# Mutations in a helical minibinder against a bacterial AMP-binding enzyme

The starting design is an 87-residue minibinder that rests its second and third helices against an AMP-binding enzyme from Gammaproteobacteria. The target sequence may represent a single domain of the enzyme. All structures and changes in binding described here come from computation, not from measurement.

Target: KIRGFRIELGEIEEQLATCKGVSDAVVIAREEESGDKRLVAYVTPQSGVTLTPSQLREQLSVRLMESMLPSAFVILDAFPLSANGKLDRKAL

Starting design: SLEKEIKRLAKYIAKRMFRYIRRLYRLIRRLKRAAKNSKNKKKKNIYKELKEILKKRLIRILKRQEKKQKKKDAKLFKKVIKRVKKL

Predicted starting complex, target first:
Amino acid sequence: KIRGFRIELGEIEEQLATCKGVSDAVVIAREEESGDKRLVAYVTPQSGVTLTPSQLREQLSVRLMESMLPSAFVILDAFPLSANGKLDRKAL
Amino acid sequence: SLEKEIKRLAKYIAKRMFRYIRRLYRLIRRLKRAAKNSKNKKKKNIYKELKEILKKRLIRILKRQEKKQKKKDAKLFKKVIKRVKKL
Repeated sequence: KIRGFRIELGEIEEQLATCKGVSDAVVIAREEESGDKRLVAYVTPQSGVTLTPSQLREQLSVRLMESMLPSAFVILDAFPLSANGKLDRKAL
Repeated sequence: SLEKEIKRLAKYIAKRMFRYIRRLYRLIRRLKRAAKNSKNKKKKNIYKELKEILKKRLIRILKRQEKKQKKKDAKLFKKVIKRVKKL
């Protein structure tokens, strides 16, 4: 579990981070009351983007096997940008 | 700073794993800030839970990388692990 699932979770997270409109992603394995485990993806959108679970699942299904697809997606708010983010862009 | 200490680990860790370590660190910091700034109790609790999950994951990875190192180099990993525990 430690060896295989952490590597696979990181791969799923990396693929989610490349999806259109995604800023960050975290995938966890949650244990259901039945004792079964399922993958839940927590995703933050890029600024001004609206994401849906169906859009994310569709994009992931092209690159990942069905067994690696999260069973649930939770869309979190975009994190605040730093006050200096736009200024740093101009300085570069 | 902890970010500078983490950057010093680059030469001891495979490139793909180091990229993941830095990503985890960035996410932990963003979740900590989001939890602190959130006025919604349910969102605040989600951010706190995710932060703790990622913190434990990062510590586990760092401990495994530490075990692969010579004794002299393991000190840097132990220092970083101690500081990550405080995040």

Binder helix 2 begins beside an acidic target helix. Its Arg16 and Arg19 pair with target Glu14, while its Tyr20 and Arg23 engage target Glu13. Farther along, binder Leu27 and Arg30 meet target Asp24, and binder Arg30, Leu31 and Ala34 gather around target Phe79.

Binder helix 3 runs back across the surface. Its Lys43 and Tyr47 meet the target loop containing Leu76, Asp77 and Phe79, and its Ile46, Leu50, Ile53 and Leu54 cover the target strand residues Tyr42, Ile28 and Val26. Binder Arg57 reaches target Glu13, and binder Arg60 and Arg64 lie near target Arg6. Each trial is made from, and compared with, the best design so far, called the reference.

Trial 1. Leu54→Glu greatly reduces predicted binding. In the reference, this helix 3 leucine lies against target Val26, whereas the variant cannot be placed on the target with confidence. A likely reason is the cost of stripping water from a carboxylate to set it against a nonpolar strand. Leu54 is retained.

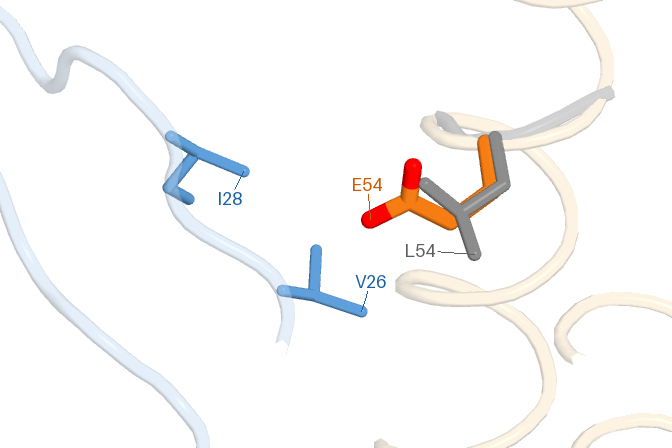
Leu54→Glu overlaid on the reference pose near target Val26 and Ile28, with the old side chain in gray, the new one in orange and target residues in blue. These views use one predicted model apiece and draw its polar contacts as dashes; the text goes by what most predictions agree on, which may be fewer bonds.

Trial 2. With Tyr47→Ala and Arg64→Glu, the design ranks worse and is not kept. Binder Tyr47 covers target Leu76 and Phe79, while binder Arg64 sits beside the like charge of target Arg6. The variant has no reliable binding mode. Glutamate should suit a neighbouring arginine, so loss of the aromatic ring is the more plausible cause, although the trial does not separate the mutations.

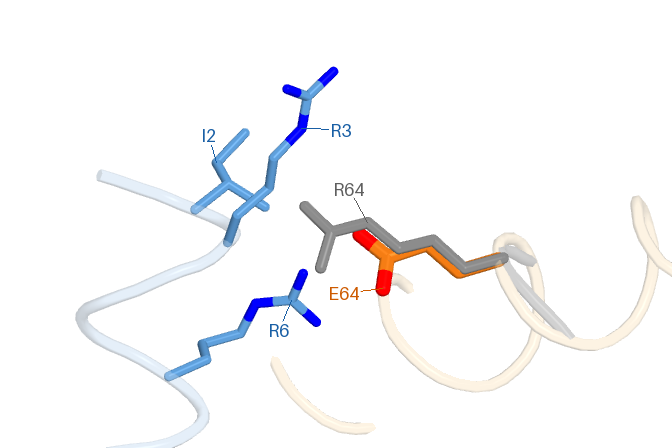
Arg64→Glu superimposed on the reference pose, with target Ile2, Arg3 and Arg6.

Trial 3. Arg60→Ser is expected to enhance affinity. The original arginine, on helix 3, holds a positive charge close to target Arg6. Serine forms a hydrogen bond with that same residue, so the gain probably comes from exchanging a repulsion for a favourable polar contact. This variant becomes the reference.

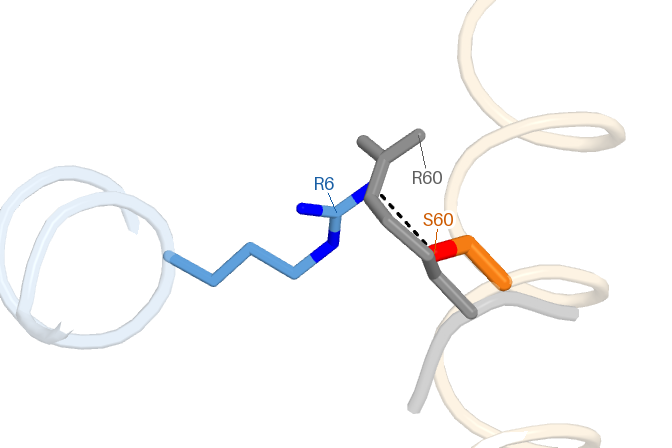
Arg60→Ser beside target Arg6.

Trial 4. Arg23→Gln with Leu27→Met scores far below the reference. Binder Arg23 forms a salt bridge with target Glu13 and a hydrogen bond to the backbone of target Ala25, and binder Leu27 rests on target Asp24 and Val26. The variant's placement is uncertain. Glutamine lacks the charge for the bridge, and methionine has a different shape from leucine, so either could contribute. Both are discarded.

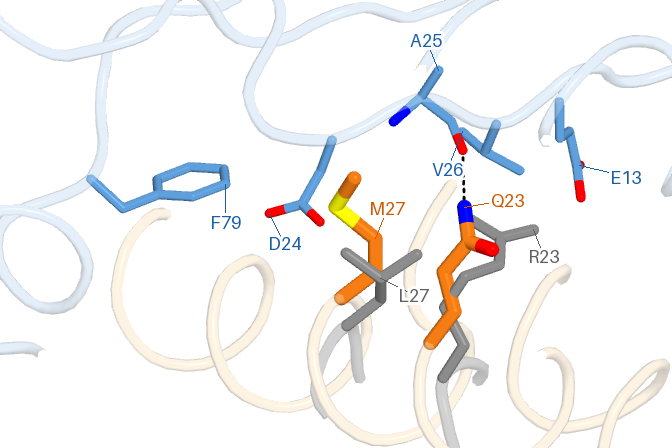
Arg23→Gln and Leu27→Met among target Glu13, Asp24, Ala25, Val26 and Phe79.

Trial 5. Ser38→Trp is predicted to be harmful. The serine lies in a binder loop and makes no persistent contact with the target. Tryptophan reaches target Asp77, binder Tyr47 gains a hydrogen bond to the backbone of that residue, and binder Arg23 gains a salt bridge with target Asp24. However, binder Arg16, Tyr20 and Leu31 lose their contacts with target Glu11, Gly10 and Phe79, respectively. The bulky ring may shift the binder, giving up more than it adds. Ser38 stays.

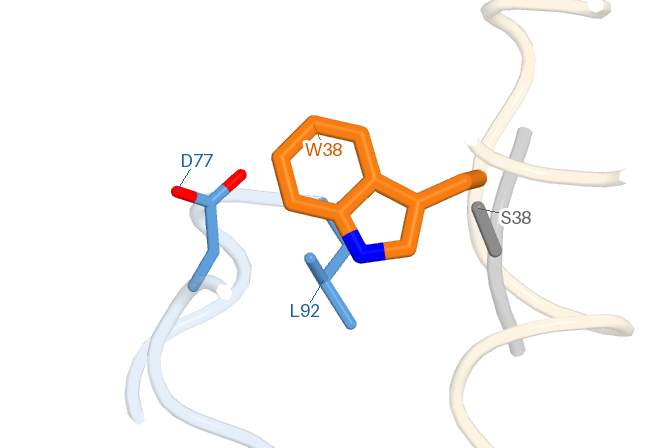
Ser38→Trp with target Asp77 and Leu92.

Trial 6. After Leu50→Met and Arg57→Lys, predicted binding is sharply reduced. Binder Leu50 sits against target Tyr42. Binder Arg57 lies along target Arg6, pairs with target Glu13 and donates a hydrogen bond to the backbone of target Val27. No dependable complex emerges for the variant. Lysine keeps the charge but may be unable to bridge these partners as a guanidinium group does, and methionine may also fit less well. Neither is carried forward.

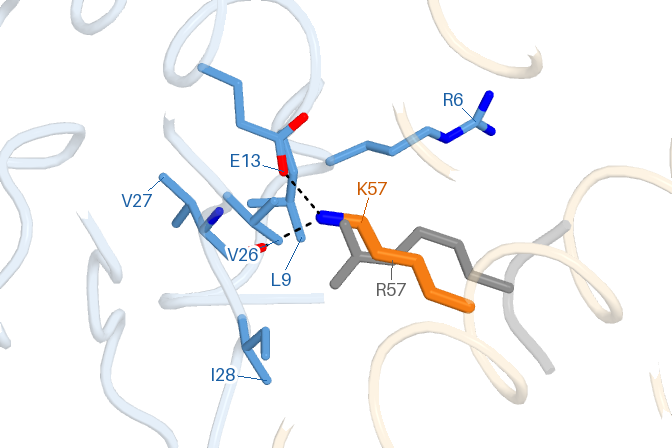
Arg57→Lys near target Arg6, Glu13 and the strand from Val26 to Ile28.

Trial 7. The combination of Arg33→Gln and Ile46→Ala ranks far worse and is dropped. Binder Arg33 only grazes target Leu81, Ser82 and Asp88, whereas binder Ile46 is seated on target Tyr42. The variant's own contacts cannot be read with confidence. Trimming the isoleucine to a methyl group would leave the tyrosine less covered, making that mutation the likelier cause.

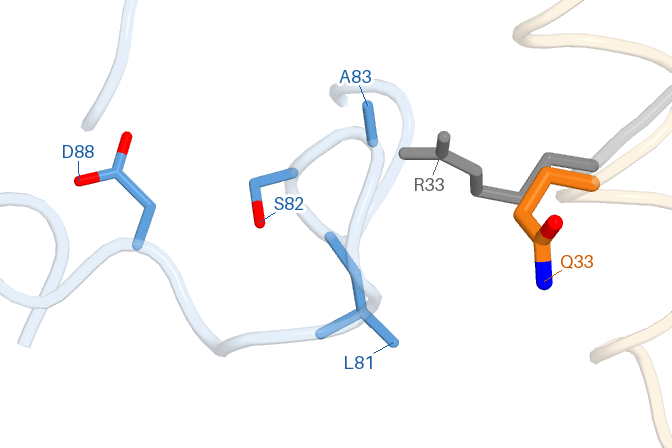
Arg33→Gln alongside target Leu81, Ser82, Ala83 and Asp88.

Trial 8. Ile46→Val and Ile61→Val together are expected to reduce affinity substantially. Binder Val46 only brushes target Tyr42, and position 61 loses its faint contact with target Arg6. The salt bridge from binder Arg19 to target Glu14 also disappears. Each mutation removes just one carbon, and together with trial 7 the result suggests that position 46 needs the reach of isoleucine, though neither trial isolates it. Both isoleucines remain.

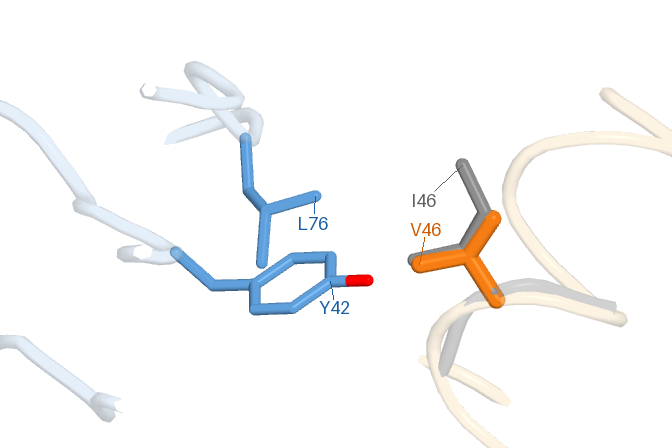
Ile46→Val next to target Tyr42 and Leu76.

Trial 9. Leu31→Ala scores far below the reference. This helix 2 leucine contacts the ring of target Phe79, and without it the binder finds no well-defined position. Alanine is probably too short to maintain the nonpolar packing against this target loop. The leucine is kept.

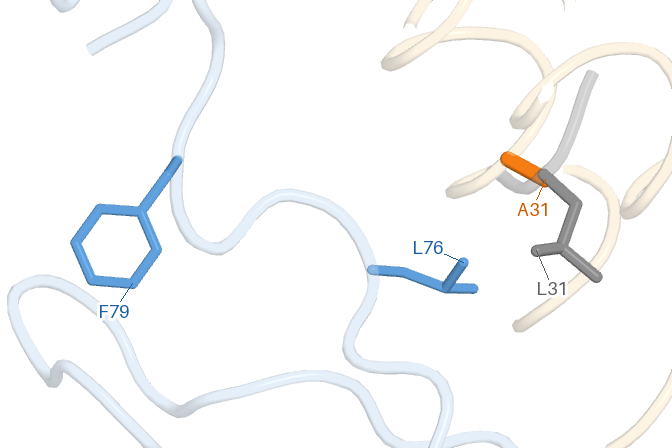
Leu31→Ala facing target Leu76 and Phe79.

Trial 10. With Glu49→Phe and Ser60→Glu, predicted binding is improved. Binder position 49 gives up a salt bridge with the target's Arg30 and instead lays a phenyl ring on target Ile28, extending the nonpolar face of helix 3. At binder position 60, the hydrogen bond to target Arg6 becomes a salt bridge with added packing. Both changes make chemical sense, but their separate contributions are unknown. The double mutant becomes the reference.

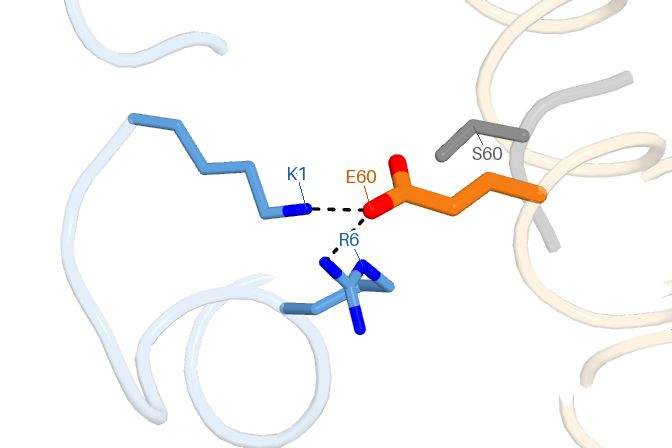
Ser60→Glu with target Lys1 and Arg6.

Trial 11. Leu31→Arg with Ile46→Thr is predicted to be very harmful. The original binder residues cover target Phe79 and Tyr42, respectively, and the variant yields no trustworthy arrangement. Both mutations bring polar groups into hydrophobic contacts, and threonine also shortens the side chain, so either could explain the loss. The reference stands.

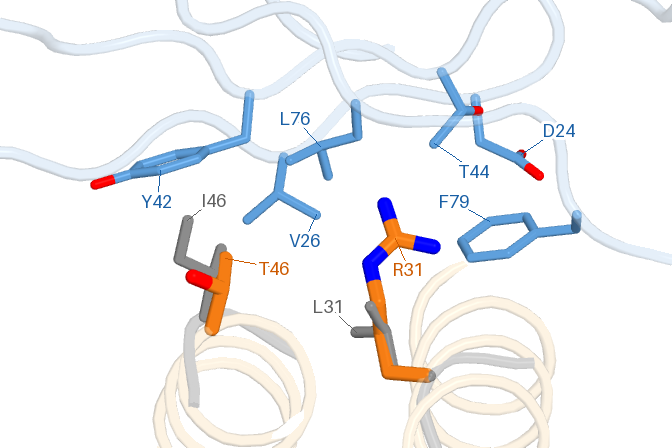
Leu31→Arg and Ile46→Thr laid over the reference pose, with target residues including Tyr42, Leu76 and Phe79.

Trial 12. Lys43→Glu ranks far worse than the reference. The lysine, early in helix 3, lies against target Asp77 and forms a salt bridge with it, whereas glutamate makes only glancing contact. Binder Ile46 picks up target Leu76, but binder Leu31 loses target Phe79. Turning an attraction into a repulsion probably unsettles the fit along this loop. Lys43 is retained.

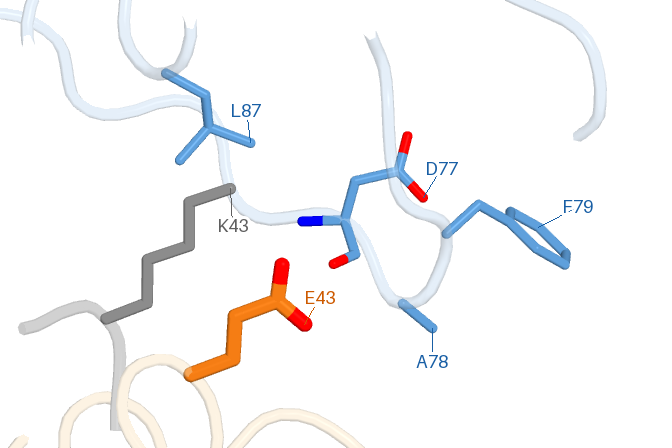
Lys43→Glu near target Asp77, Ala78, Phe79 and Leu87.

Trial 13. Arg16→Thr and Arg33→Gln leave predicted binding essentially unchanged. Binder Arg16 gives up a salt bridge with target Glu11, and binder Arg33 a marginal contact with target Pro80. Elsewhere, binder Arg64 no longer sits close to target Arg6. Either the lost contacts matter little or the eased repulsion offsets them. The result also points to Ile46→Ala as the main problem in trial 7. With no gain, the mutations are not adopted.

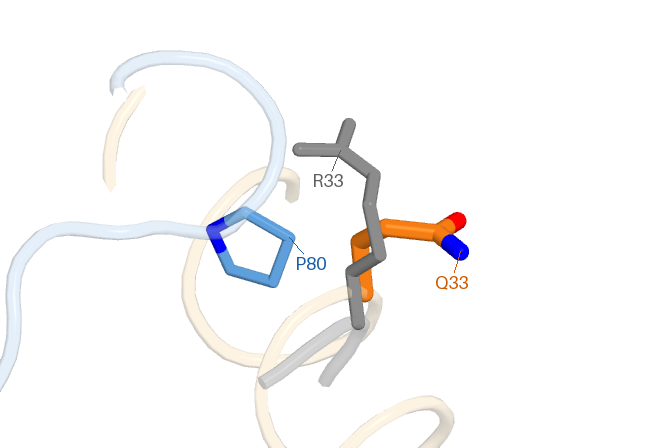
Arg33→Gln beside target Pro80.

Trial 14. Tyr20→Thr is expected to reduce affinity greatly. The binder tyrosine lies over target Gly10 and forms a hydrogen bond with target Glu13, while the threonine variant has no clear docking position. Glycine leaves an open patch on the target helix that a flat ring can cover, and threonine is probably too short either to fill it or to reach the glutamate. Tyr20 stays.

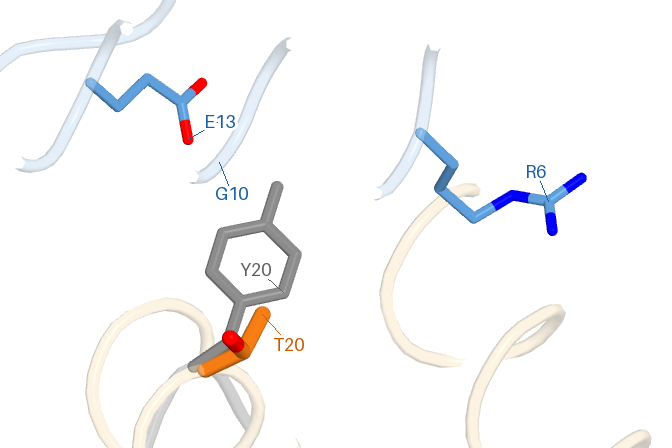
Tyr20→Thr overlaid on the reference pose by target Arg6, Gly10 and Glu13.

Trial 15. A variant carrying Arg30→Lys and Leu31→Phe scores far below the reference and is set aside. Binder Arg30 pairs with target Asp24, and both original residues touch target Phe79. The modelled complex is unreliable after the change. Lysine preserves the charge, so a reasonable inference is that the larger, rigid phenylalanine does not fit the leucine's space, although this trial alone cannot show that.

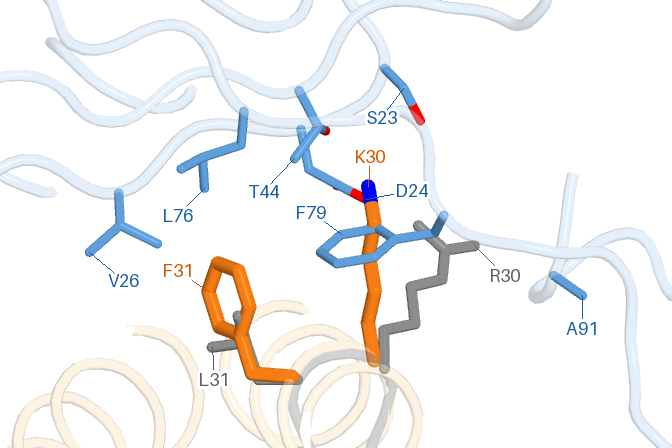
Arg30→Lys and Leu31→Phe superimposed on the reference pose, with target residues including Asp24, Val26, Leu76 and Phe79.

Trial 16. Leu54→Phe is predicted to be strongly harmful. The binder leucine's contact with target Val26 gives way to an interface too uncertain to interpret. Since both glutamate and phenylalanine fare poorly here, the position appears to need a suitable size and shape as well as nonpolar character. The reference is unchanged.

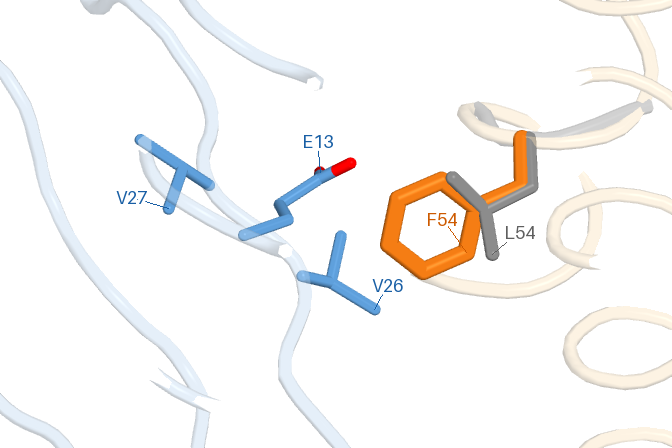
Leu54→Phe placed on the reference pose, with target Glu13, Val26 and Val27.

Trial 17. With Glu3→Phe and Leu50→Phe, the design ranks far worse. Binder Glu3, on helix 1, has no lasting target contact, while binder Leu50 lies against both Val26 and Tyr42 of the target. No convincing placement is found for the variant. Crowding at position 50 is the simpler explanation, though an effect of Phe3 on the binder's fold cannot be excluded. Neither mutation is kept.

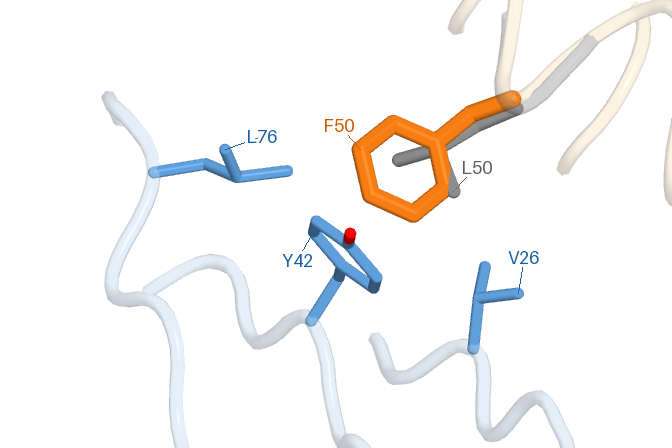
Leu50→Phe laid over the reference pose near target Val26, Tyr42 and Leu76.

Trial 18. Arg30→Ile reduces predicted binding by a wide margin. The binder arginine combines a salt bridge to target Asp24 with packing against target Phe79, and the variant settles into no definite orientation. Isoleucine offers nonpolar surface but neither the charge nor the length, which probably explains the loss. The mutation is discarded.

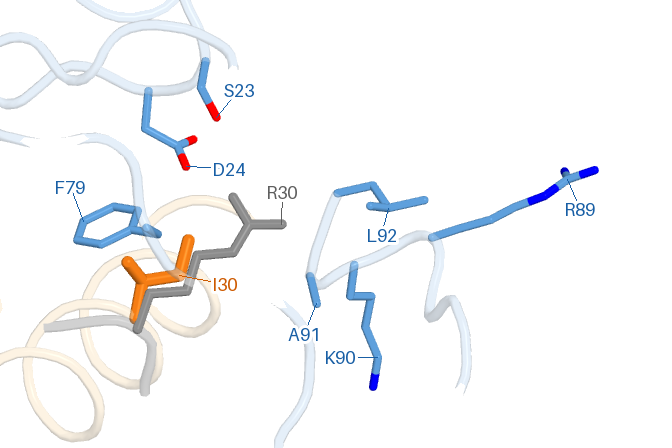
Arg30→Ile overlaid on the reference pose, with target Ser23, Asp24, Phe79 and Arg89 through Leu92.

Trial 19. Arg30→Lys with Arg64→Asp scores above the reference and replaces it. Binder Lys30 keeps both the salt bridge with target Asp24 and the contact with target Phe79. Binder Asp64 makes no stable contact, but the positive charge it replaces beside target Arg6 is gone. Binder Arg23 loses its hydrogen bond to the backbone of target Ala25. Relief of repulsion is a plausible source of the gain, though neither mutation is tested alone. Tolerance of lysine at position 30 and an acid at position 64 also supports attributing the losses in trials 15 and 2 to Leu31→Phe and Tyr47→Ala.

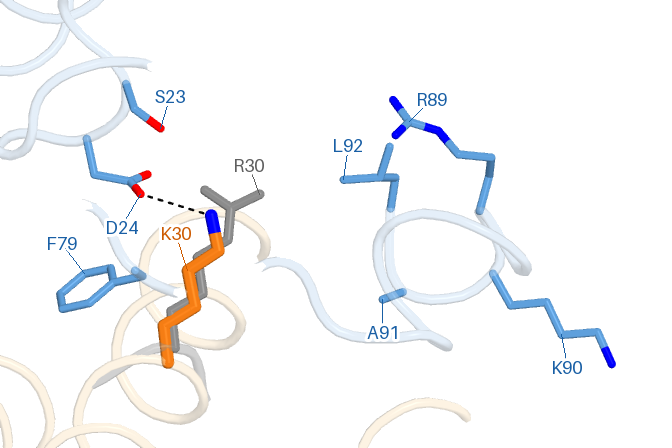
Arg30→Lys with target Ser23, Asp24, Phe79 and Arg89 through Leu92.

The best design overall is that of trial 19. It differs from the start by Arg30→Lys, Glu49→Phe, Arg60→Glu and Arg64→Asp, ranks far better than the starting design, and has a confidently predicted interface.

Final design: SLEKEIKRLAKYIAKRMFRYIRRLYRLIRKLKRAAKNSKNKKKKNIYKFLKEILKKRLIEILKDQEKKQKKKDAKLFKKVIKRVKKL

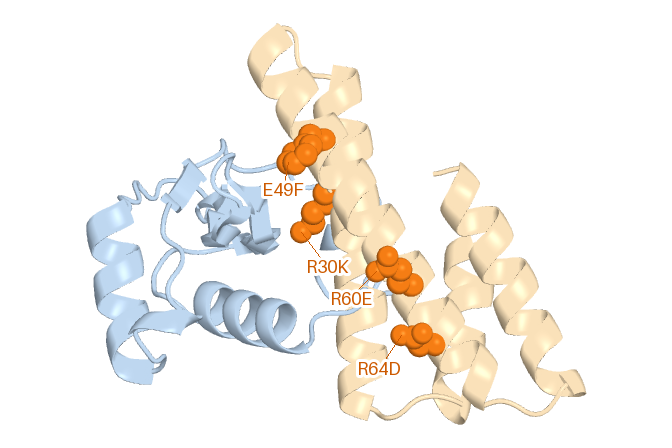
The whole final complex, with the target in pale blue, the binder in pale orange and the side chains that differ from the start as orange spheres.

Against this target, the predictions favour a closely fitted nonpolar centre bordered by complementary charges. Single mutations give the clearest support to binder Leu54 on target Val26, binder Leu31 on target Phe79, and binder Tyr20 over target Gly10 and Glu13. Paired mutations suggest keeping binder Ile46 and Leu50 on target Tyr42 and binder Tyr47 on target Phe79. There is also room for an aromatic ring at binder position 49, which joins binder Ile53 on target Ile28.

Around this centre, the predictions favour long, positively charged side chains opposite the target's acids: lysine at binder position 43 for Asp77, lysine or arginine at 30 for Asp24, and probably arginine at 57 for Glu13. The charge at binder position 16 appears more dispensable. Near target Arg6 the preference reverses, with serine or glutamate favoured over arginine at binder position 60, and probably aspartate at 64, even though neither position holds a steady contact in the final model. The changes to avoid, by these predictions, are shortening the central hydrophobic side chains or making them polar, enlarging the central leucines to phenylalanine, adding a bulky ring at loop position 38, and placing like charges across the interface.